# Reading a binding site on a MaoC family dehydratase

How does an antibody hold a surface that is greasy in one patch and charged in the next? That is the chemical problem this site on a MaoC family dehydratase from Pseudomonadota poses. Its strands offer nonpolar side chains such as Val16, Leu109 and Met111, yet Glu105, Arg128 and Arg115 sit close by, and exposed strand and loop backbone needs hydrogen-bonding partners. The binder is an antibody Fv.

Every structure here is modelled, and every effect on binding is a computed estimate, not a laboratory result.

Binder residues carry the prefix H: (heavy chain) or L: (light chain); target residues have none. Numbering runs sequentially along each chain shown.

Target sequence: MMTEVYTYDDFAVGQVLHSPRSLVIDCARIIAFGEEFDPQPAHLSEALAAKSQFGELVASGWHTGCVSMRLATETYRIADGGMGAGIEKMNWLRPVKPGDALRVEVTILAMRPSRSRPDRGLLTIHTRTLNQHDVAVMEMTANVLAPRRAAEVG

Starting design, the first running best: VH: EVQLVESGAEVKKPGSSVKVSCMASGGSISNHVFSWVRQAPGQGLEWMGGIFLKFDLENYAQKFQGRVTITADASTSTVYMELSSLRSEDTAVYYCARLQQAEGKKGRHAGLDVWGQGTTVTVSS VL: QSALTQPASLSGSPGQSITISCSGSSSDIGALDFVSWYQQHPGKAPKLIIYDNSERPSGVSDRLSGSKSGTTASLTISGLQAEDEADYYCSSQADVLIPVFGGGTKLTVL

Structure prediction before any mutation:
């Protein structure tokens, strides 16, 4: 059960945070995601994937992105969820296979108060998604508007 | 205990280039941010640029954009700063410095906790 | 072009307390949200003495303390000693790559 949330004022530039858990991507969820959102042969069945450029069933890059966001959200736990202000960079670095266990490493790259929303601050957050062998499979840099504690506004 | 050891003093002619090295003893450079900061005689500290090798990030002060290049070699634990088209105004002591890493779940805002001894670069005709 | 303003010089007598101020010159960006202080003796590299507004690195005397109120940060040196004679710089770093430095304060101990 999530009992603690953070505000802009709880973070620091250069801080590294690790996801509290890994999340396993299984075959059934890969296929379900592929059927709904990314119906390419490599994501739809073992048989179709065997004939694809990957030669085996792999998760859609977008599926890996959704898992990464879930883990990142569980890691930085911003009060009220924060507000996404954009993605500067997203790279898929390696395929993700059934049974891979994913975790994230979150780094705060920059912080600044919001000019238009003095009760808010902008965080530039880098998320690096790692498999069970500590190999990076994805990275993302996103801007998130987070609430500030009232005393910090002033 | 990490120490930053910079290359020796240099005397250069206007229009030439200088490349200063900064070797980190006792630690990896990939997980740390390194900054180059210079100080002209009798003047304050002036940030030139920085590098964060783990993320392939680098940035430069606008004043030096196009003249400064910062690189790193993880195999030798060395960070480099090259300044081209030297002018007499570039006479200064050049420092490399390392940013603290924040630890624990509650972040603390970092400062530059390890500094090189400084490299004097003199530009004269 | 310093976004952080410090007095150019200050002086004090041995045993006194002295406070060095650091004010942000830009209200649009959190130039003073996250303040560090550096001490620099002549001919030496700067040394980090305060980070995160008030935290001291290991080995830094508890005579040196930092605080922040509104848009002003302060470094206080209590029980002033001859070795405190140095240049002092405040700094703020809102981007992991970019420190911003004040113009520096020369402290003389008389």
């Amino acid at each position: 059960m999530m009992t603690e949330v953070y505000t802009y004022d709880d973070f620091a530039v250069g801080q590294v945070l690790h996801s509290p858990r890994s999340l396993v991507i299984d075959c059934a969820r890969i296929i379900a995601f592929g059927e709904e959102f990314d119906p390419q042969p490599a994501h739809l069945s073992e048989a179709l994937a065997a004939k694809s450029q990957f030669g085996e069933l792999v998760a859609s890059g977008w599926h890996t992105g959704c898992v990464s966001m879930r883990l990142a959200t569980e890691t930085y736990r911003i009060a009220d969820g924060g507000m996404g202000a954009g993605i500067e960079k997203m790279n898929w670095l390696r395929p993700v296979k059934p049974g891979d266990a994913l975790r994230v490493e979150v780094t705060i790259l920059a912080m600044r108060p919001s000019r238009s929303r003095p009760d808010r601050g902008l965080l530039t957050i880098h998320t690096r998604t790692l498999n069970q062998h500590d190999v990076a499979v994805m990275e993302m840099t996103a801007n998130v508007l987070a609430p500030r504690r009232a005393a910090e506004v002033g | 205990e990490v120490q930053l050891v910079e290359s020796g003093a240099e005397v250069k002619k206007p229009g030439s280039s200088v490349k200063v090295s900064c070797m980190a003893s006792g630690g990896s450079i990939s997980n740390h941010v390194f900054s180059w900061v210079r100080q002209a005689p009798g003047q304050g500290l002036e940030w030139m640029g920085g590098i964060f090798l783990k993320f392939d990030l680098e940035n430069y002060a606008q004043k030096f954009q196009g003249r400064v290049t910062i690189t790193a070699d993880a195999s030798t634990s060395t960070v480099y700063m090259e300044l081209s088209s030297l002018r007499s105004e570039d006479t200064a002591v050049y420092y490399c410095a390392r940013l603290q890493q924040a630890e624990g779940k509650k972040g603390r805002h970092a400062g530059l906790d390890v500094w090189g001894q400084g490299t004097t670069v003199t530009v004269s005709s | 072009q310093s976004a952080l303003t410090q007095p150019a010089s200050l002086s004090g007598s041995p045993g006194q307390s002295i406070t060095i101020s650091c004010s942000g010159s830009s209200s649009d960006i959190g130039a003073l949200d996250f303040v560090s202080w550096y001490q620099q003796h002549p001919g030496k590299a700067p040394k980090l003495i305060i980070y995160d507004n008030s935290e001291r690195p290991s080995g830094v005397s508890d005579r040196l303390s930092g605080s922040k109120s509104g848009t002003t940060a302060s470094l206080t040196i209590s029980g002033l000693q001859a070795e405190d004679e140095a240049d002092y710089y405040c700094s703020s770093q809102a981007d992991v790559l970019i420190p911003v430095f004040g113009g520096g304060t020369k402290l003389t101990v008389l």

## CDR-H3 around the target's Asp10 and Gln15

Q: H:Lys106, in CDR-H3, only grazes the target's Asp10 and Gln15. What happens with the edit H:Lys106Arg, which keeps the positive charge but changes the side chain's shape?

A: The edit is predicted to be neutral, so the running best stays. Arg106 forms a salt bridge with Asp10 but sits near the like-charged Arg149. Nearby, H:Lys105 gains a salt bridge with Glu4 and loses its backbone hydrogen bond to Gln15. The gains and losses probably offset each other.

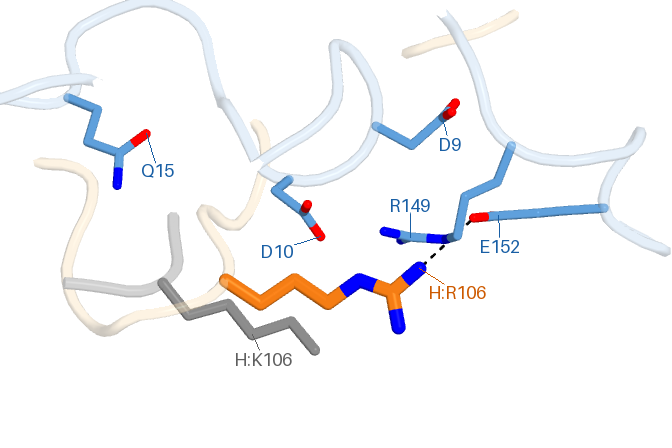
H:Lys106Arg with the target's Asp10, Gln15 and Arg149; the old side chain is gray, the new one orange and the target's residues blue. Throughout, dashed lines are the polar contacts of just the one model drawn; some don't hold up in repeat predictions, and the text doesn't count them.

Q: H:Leu57 in CDR-H2 rests against Leu109, while H:Gly107 in CDR-H3 shares a backbone-to-backbone hydrogen bond with Asp10. How does a variant with both H:Leu57Ile and H:Gly107Leu fare?

A: It underperforms in silico by a wide margin, and the running best is unchanged. The model gives no trustworthy placement for the variant, so there are no new contacts to read. Leu107 adds bulk where glycine had none, which may hurt, but the pair cannot say which edit is responsible.

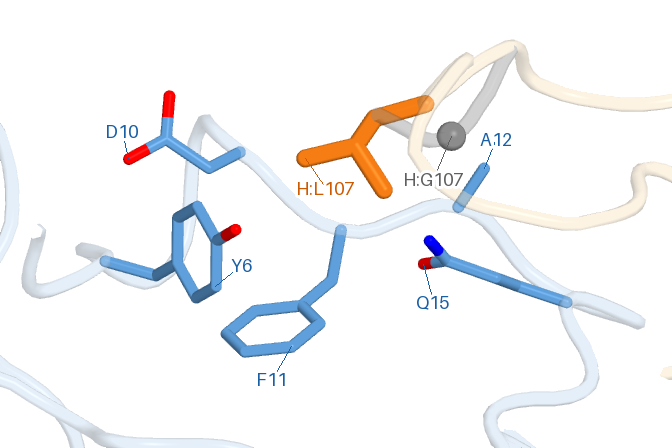
H:Gly107Leu with the target's Asp10, Phe11, Ala12 and Gln15.

Q: What if position 107 takes a branched side chain instead, as H:Gly107Val, together with H:Arg108His? Gly107 still has its backbone bond to Asp10, and Arg108 makes only slight contact with Ala12.

A: Predicted affinity falls, and the variant is set aside. Its pose is again too uncertain to interpret. Added bulk at 107 and the changed charge at 108 are both possible causes, and nothing here separates them.

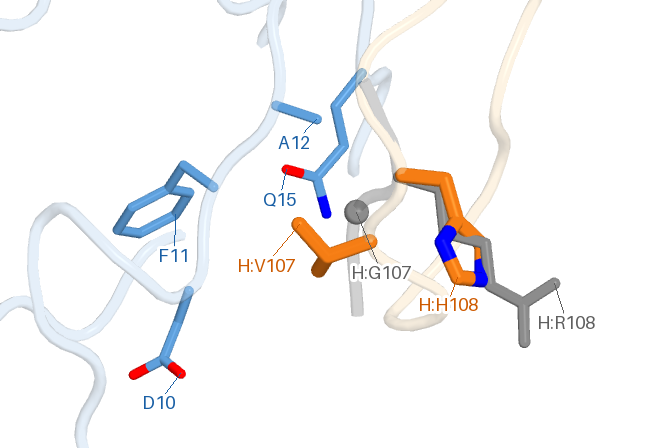
H:Gly107Val and H:Arg108His with the target's Asp10, Phe11, Ala12 and Gln15.

Q: Could an aromatic ring serve at 107? This variant joins H:Gly107Tyr to L:Ala94Ile. L:Ala94, in CDR-L3, pairs backbone to backbone with Met111.

A: The pair is predicted to be strongly deleterious, so the running best holds. No reliable arrangement emerges. Both edits enlarge a small residue that makes a backbone hydrogen bond, so crowding is a plausible cause at either site.

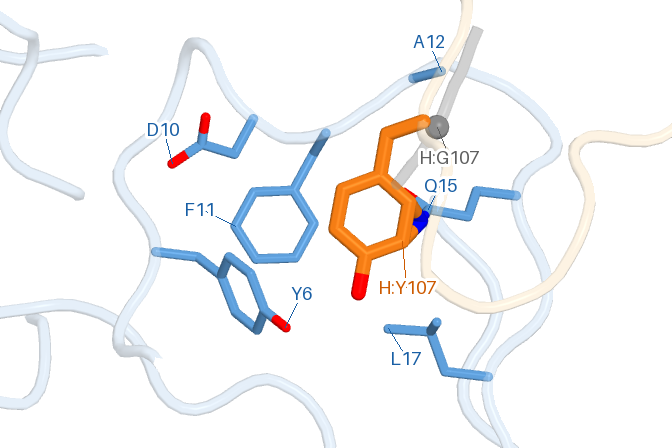
H:Gly107Tyr with the target's Tyr6, Asp10, Ala12 and Gln15.

Q: Next come two leucines, H:Ala110Leu and L:Phe34Leu. H:Ala110 lightly brushes Val13 from CDR-H3; L:Phe34, in CDR-L1, lies against Met111. Does this variant gain?

A: No: the predicted effect is negative, and the earlier design is kept. The new contacts cannot be read with confidence. Losing the aromatic ring beside Met111 may matter, but the larger residue at H:110 could equally be at fault.

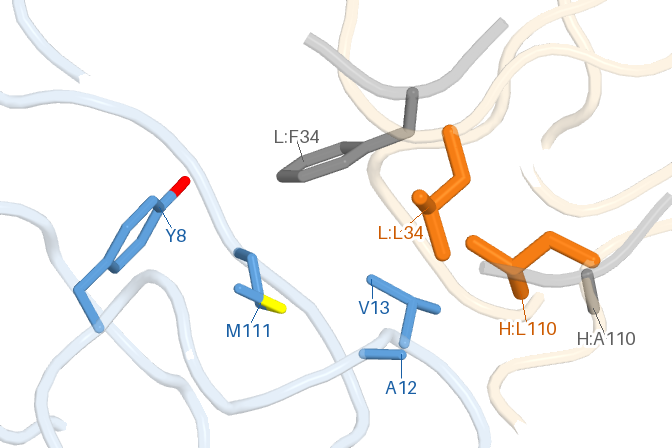
L:Phe34Leu and H:Ala110Leu with the target's Ala12, Val13 and Met111.

Q: What does H:Gly107Pro do as a lone edit, starting from the same glycine and its backbone bond to Asp10?

A: It comes out level with the running best, which is retained. Pro107 rests on Ala12 and Gln15, while the bond to Asp10 and H:Lys105's backbone hydrogen bond to Gln15 both disappear. The new nonpolar contact may make up for the lost bonds, so giving up glycine here is not costly in every case.

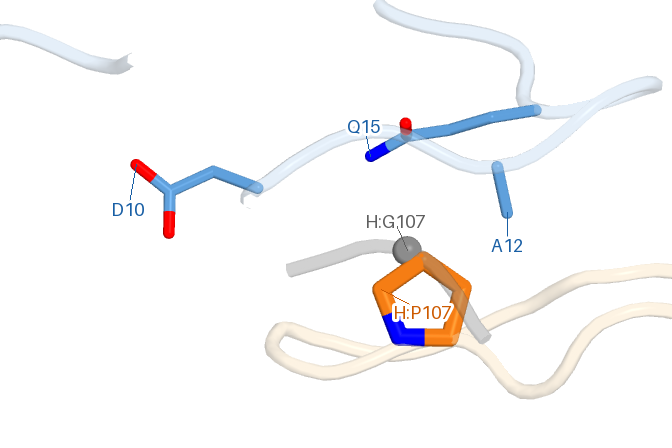
H:Gly107Pro with the target's Asp10, Ala12 and Gln15.

## CDR-H2 and CDR-H3 along the strands

Q: H:Phe55, in CDR-H2, packs against Thr107 and His126. Is a larger aromatic, H:Phe55Trp, an improvement?

A: The edit underperforms in silico, and phenylalanine stays. The variant's pose is not dependable. Tryptophan's extra size may be hard to fit here, though no modelled contact confirms it.

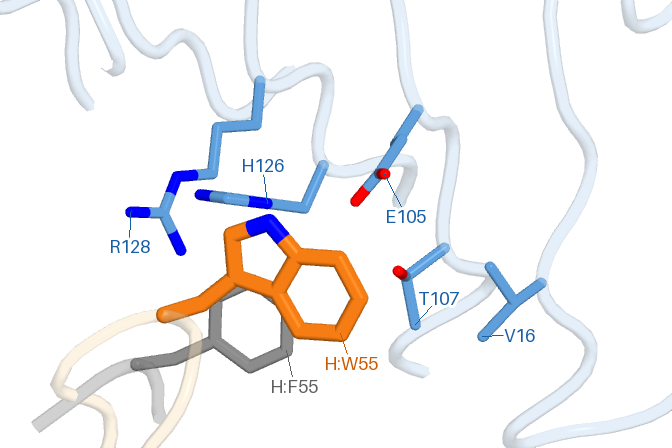
H:Phe55Trp with the target's Glu105, Thr107, His126 and Arg128.

Q: H:Lys105 reaches Gln15 through its own backbone. Does its side chain matter, if H:Lys105Asn swaps a long charged group for a short polar one?

A: The predicted effect is negligible, and the running best stands. Asn105 keeps the backbone hydrogen bond to Gln15, although H:Gly107 loses its bond to Asp10. The lysine side chain made no listed contact, which probably explains why replacing it costs little.

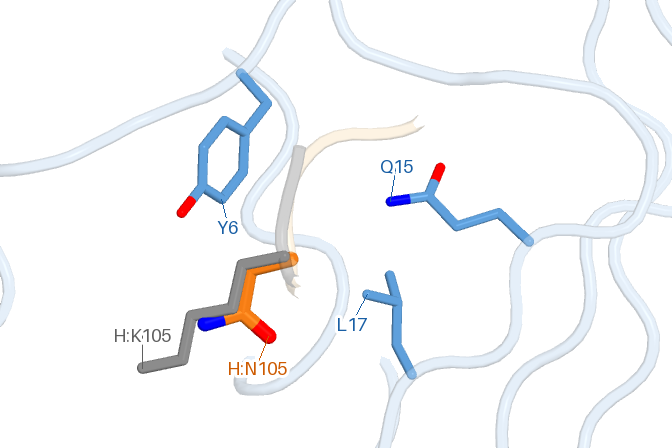
H:Lys105Asn with the target's Tyr6, Gln15 and Leu17.

## The light-chain loops and the CDR-H3 tip

Q: On the light chain, L:Gly30 in CDR-L1 just reaches Pro113, and L:Asp95 in CDR-L3 packs on Ala110. What follows from combining L:Gly30Leu with L:Asp95Pro?

A: Predicted affinity falls sharply, and both edits are dropped. The complex is not modelled with confidence. Proline restricts the backbone, which could disturb CDR-L3 beside its hydrogen-bonding neighbours, but the leucine may contribute as well.

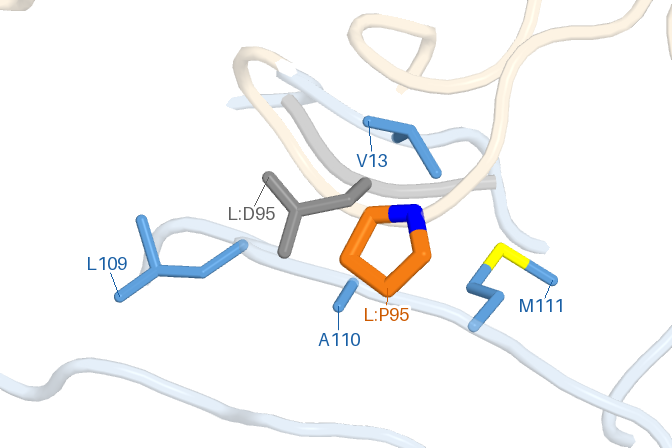
L:Asp95Pro, laid onto the earlier design's pose, with the target's Val13, Leu109, Ala110 and Met111.

Q: Arginine at H:106 returns, now with a new partner: H:Lys105Tyr plus H:Lys106Arg. Lys105 offers its backbone bond to Gln15, and Lys106 only skims Asp10 and Gln15. Does the pair do more than arginine alone?

A: It outperforms the running best in silico and replaces it. Tyr105 packs on Tyr6 and Leu17, and its side chain hydrogen-bonds to the backbone of Thr75. Arg106 forms salt bridges with Glu4 and Asp10, still near Arg149. H:Glu103 now hydrogen-bonds to His18. Since arginine alone was neutral, tyrosine, which can both pack and hydrogen-bond, probably matters, by itself or in combination.

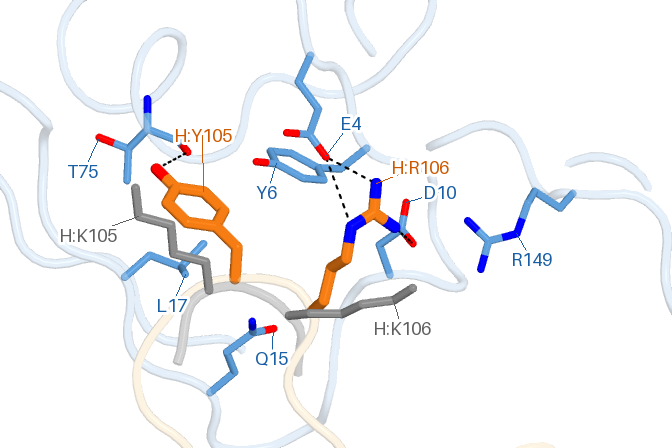
H:Lys105Tyr and H:Lys106Arg with the target's Glu4, Tyr6, Asp10, Leu17 and Thr75.

Q: In the new running best, L:Asp33 of CDR-L1 packs on Pro113. What does reversing its charge with L:Asp33Arg do?

A: This edit is predicted to be strongly deleterious, and aspartate is kept. No secure pose shows where the arginine goes. The switch from negative to positive is a likely culprit, along with the longer side chain.

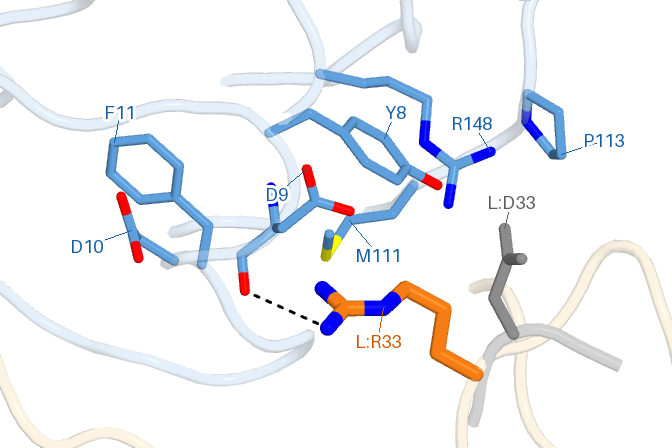
L:Asp33Arg with the target's Asp9, Asp10, Met111, Pro113 and Arg148.

Q: L:Phe34 now touches Tyr8 as well as Met111, and L:Ser27 barely meets Arg115. What if the variant carries L:Ser27Ile and L:Phe34Gly?

A: It falls far behind the running best, which is unchanged. The modelled placement is unreliable. Glycine removes the whole aromatic side chain, a probable loss of packing, though the isoleucine's share is unknown.

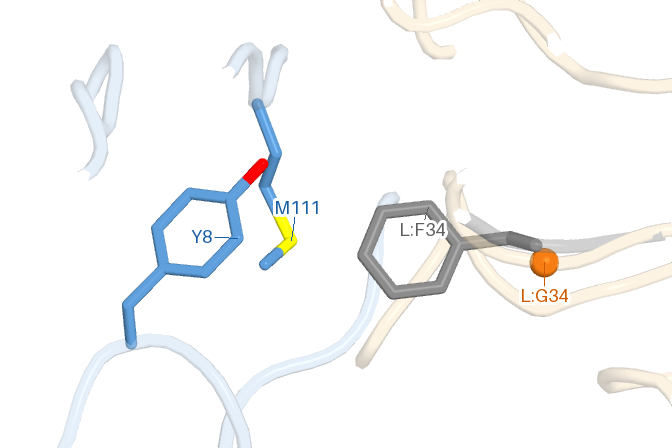
L:Phe34Gly, laid onto the earlier design's pose, with the target's Tyr8 and Met111.

## CDR-H3 and CDR-H2 facing Val16 and Thr107

Q: H:Gln101, in CDR-H3, packs on Val16 with a polar side chain. How does the nonpolar edit H:Gln101Leu compare?

A: Predicted affinity rises by a large step, and this variant becomes the running best. Leu101 packs on Gly14 and Val16, while H:Phe52 and H:Phe55 gain contact with Leu109. H:Arg106 loses both salt bridges, so those are evidently not essential to the prediction. A nonpolar side chain likely suits Val16 better than a polar one.

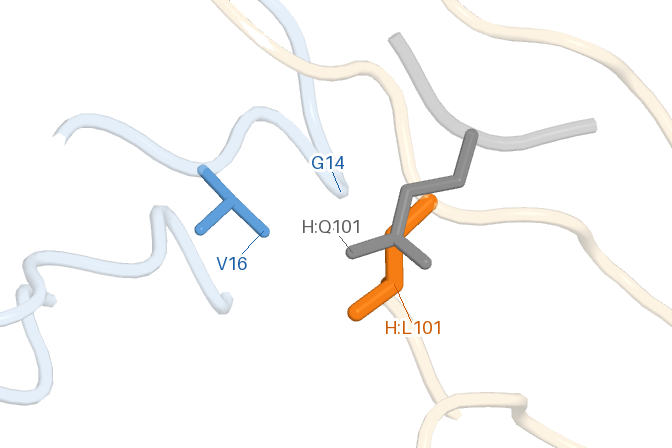
H:Gln101Leu with the target's Gly14 and Val16.

Q: Two nonpolar swaps are tried together: H:Phe55Leu and H:Leu101Met. Phe55 packs on Thr107, Leu109 and His126; Leu101 on Gly14 and Val16. Does the variant move ahead?

A: Yes, the pair is predicted to be beneficial, and it is carried forward. Leu55 keeps Thr107 and His126 but not Leu109, and Met101 keeps both of its partners. H:Phe52 also loses Leu109. The listed contacts do not explain the gain, and the two edits are not separated.

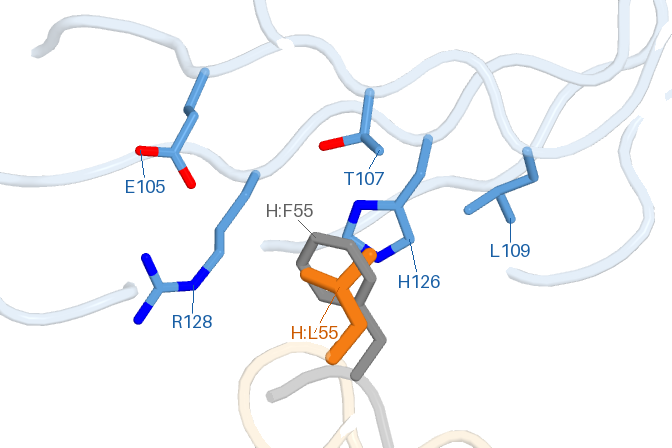
H:Phe55Leu with the target's Glu105, Thr107, Leu109, His126 and Arg128.

## The overall best

The last variant is the overall best, predicted to be far ahead of the starting design. It carries H:Phe55Leu, H:Gln101Met, H:Lys105Tyr and H:Lys106Arg.

Final design: VH: EVQLVESGAEVKKPGSSVKVSCMASGGSISNHVFSWVRQAPGQGLEWMGGIFLKLDLENYAQKFQGRVTITADASTSTVYMELSSLRSEDTAVYYCARLQMAEGYRGRHAGLDVWGQGTTVTVSS VL: QSALTQPASLSGSPGQSITISCSGSSSDIGALDFVSWYQQHPGKAPKLIIYDNSERPSGVSDRLSGSKSGTTASLTISGLQAEDEADYYCSSQADVLIPVFGGGTKLTVL

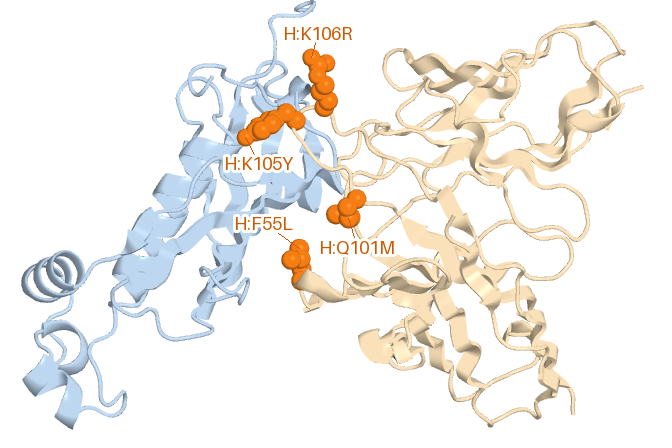
The whole final complex, with the target pale blue, the binder pale orange and the side chains that differ from the start shown as orange spheres.

## What this target wants from a binder

The predictions favor a nonpolar side chain at H:101, against Gly14 and Val16. Leucine clearly improves on glutamine; methionine appears in the best design, but only alongside another edit. At H:105 they favor tyrosine, which in the final model meets Tyr6, Leu17, Thr75 and Arg77, though its gain came together with arginine at H:106. That arginine is neutral alone.

At H:55, a mid-sized nonpolar residue against Thr107 and His126 looks suitable. Tryptophan does worse, and leucine's benefit is known only in a pair. H:Lys54 faces Glu105 in a salt bridge and H:Leu57 covers Leu109; the lysine was never varied, and isoleucine at H:57 was tried only in a losing pair.

On the light chain, keeping L:Phe34 beside Met111 is the cautious choice, since both replacements lost in pairs. L:Ala94 and L:Val96 supply backbone hydrogen bonds to Met111 and Leu109. Arginine at L:33 is best avoided. Proline at L:95 and leucine, valine or tyrosine at H:107 are suspect rather than proven faults, because each came with a second edit, while proline at H:107 is tolerated.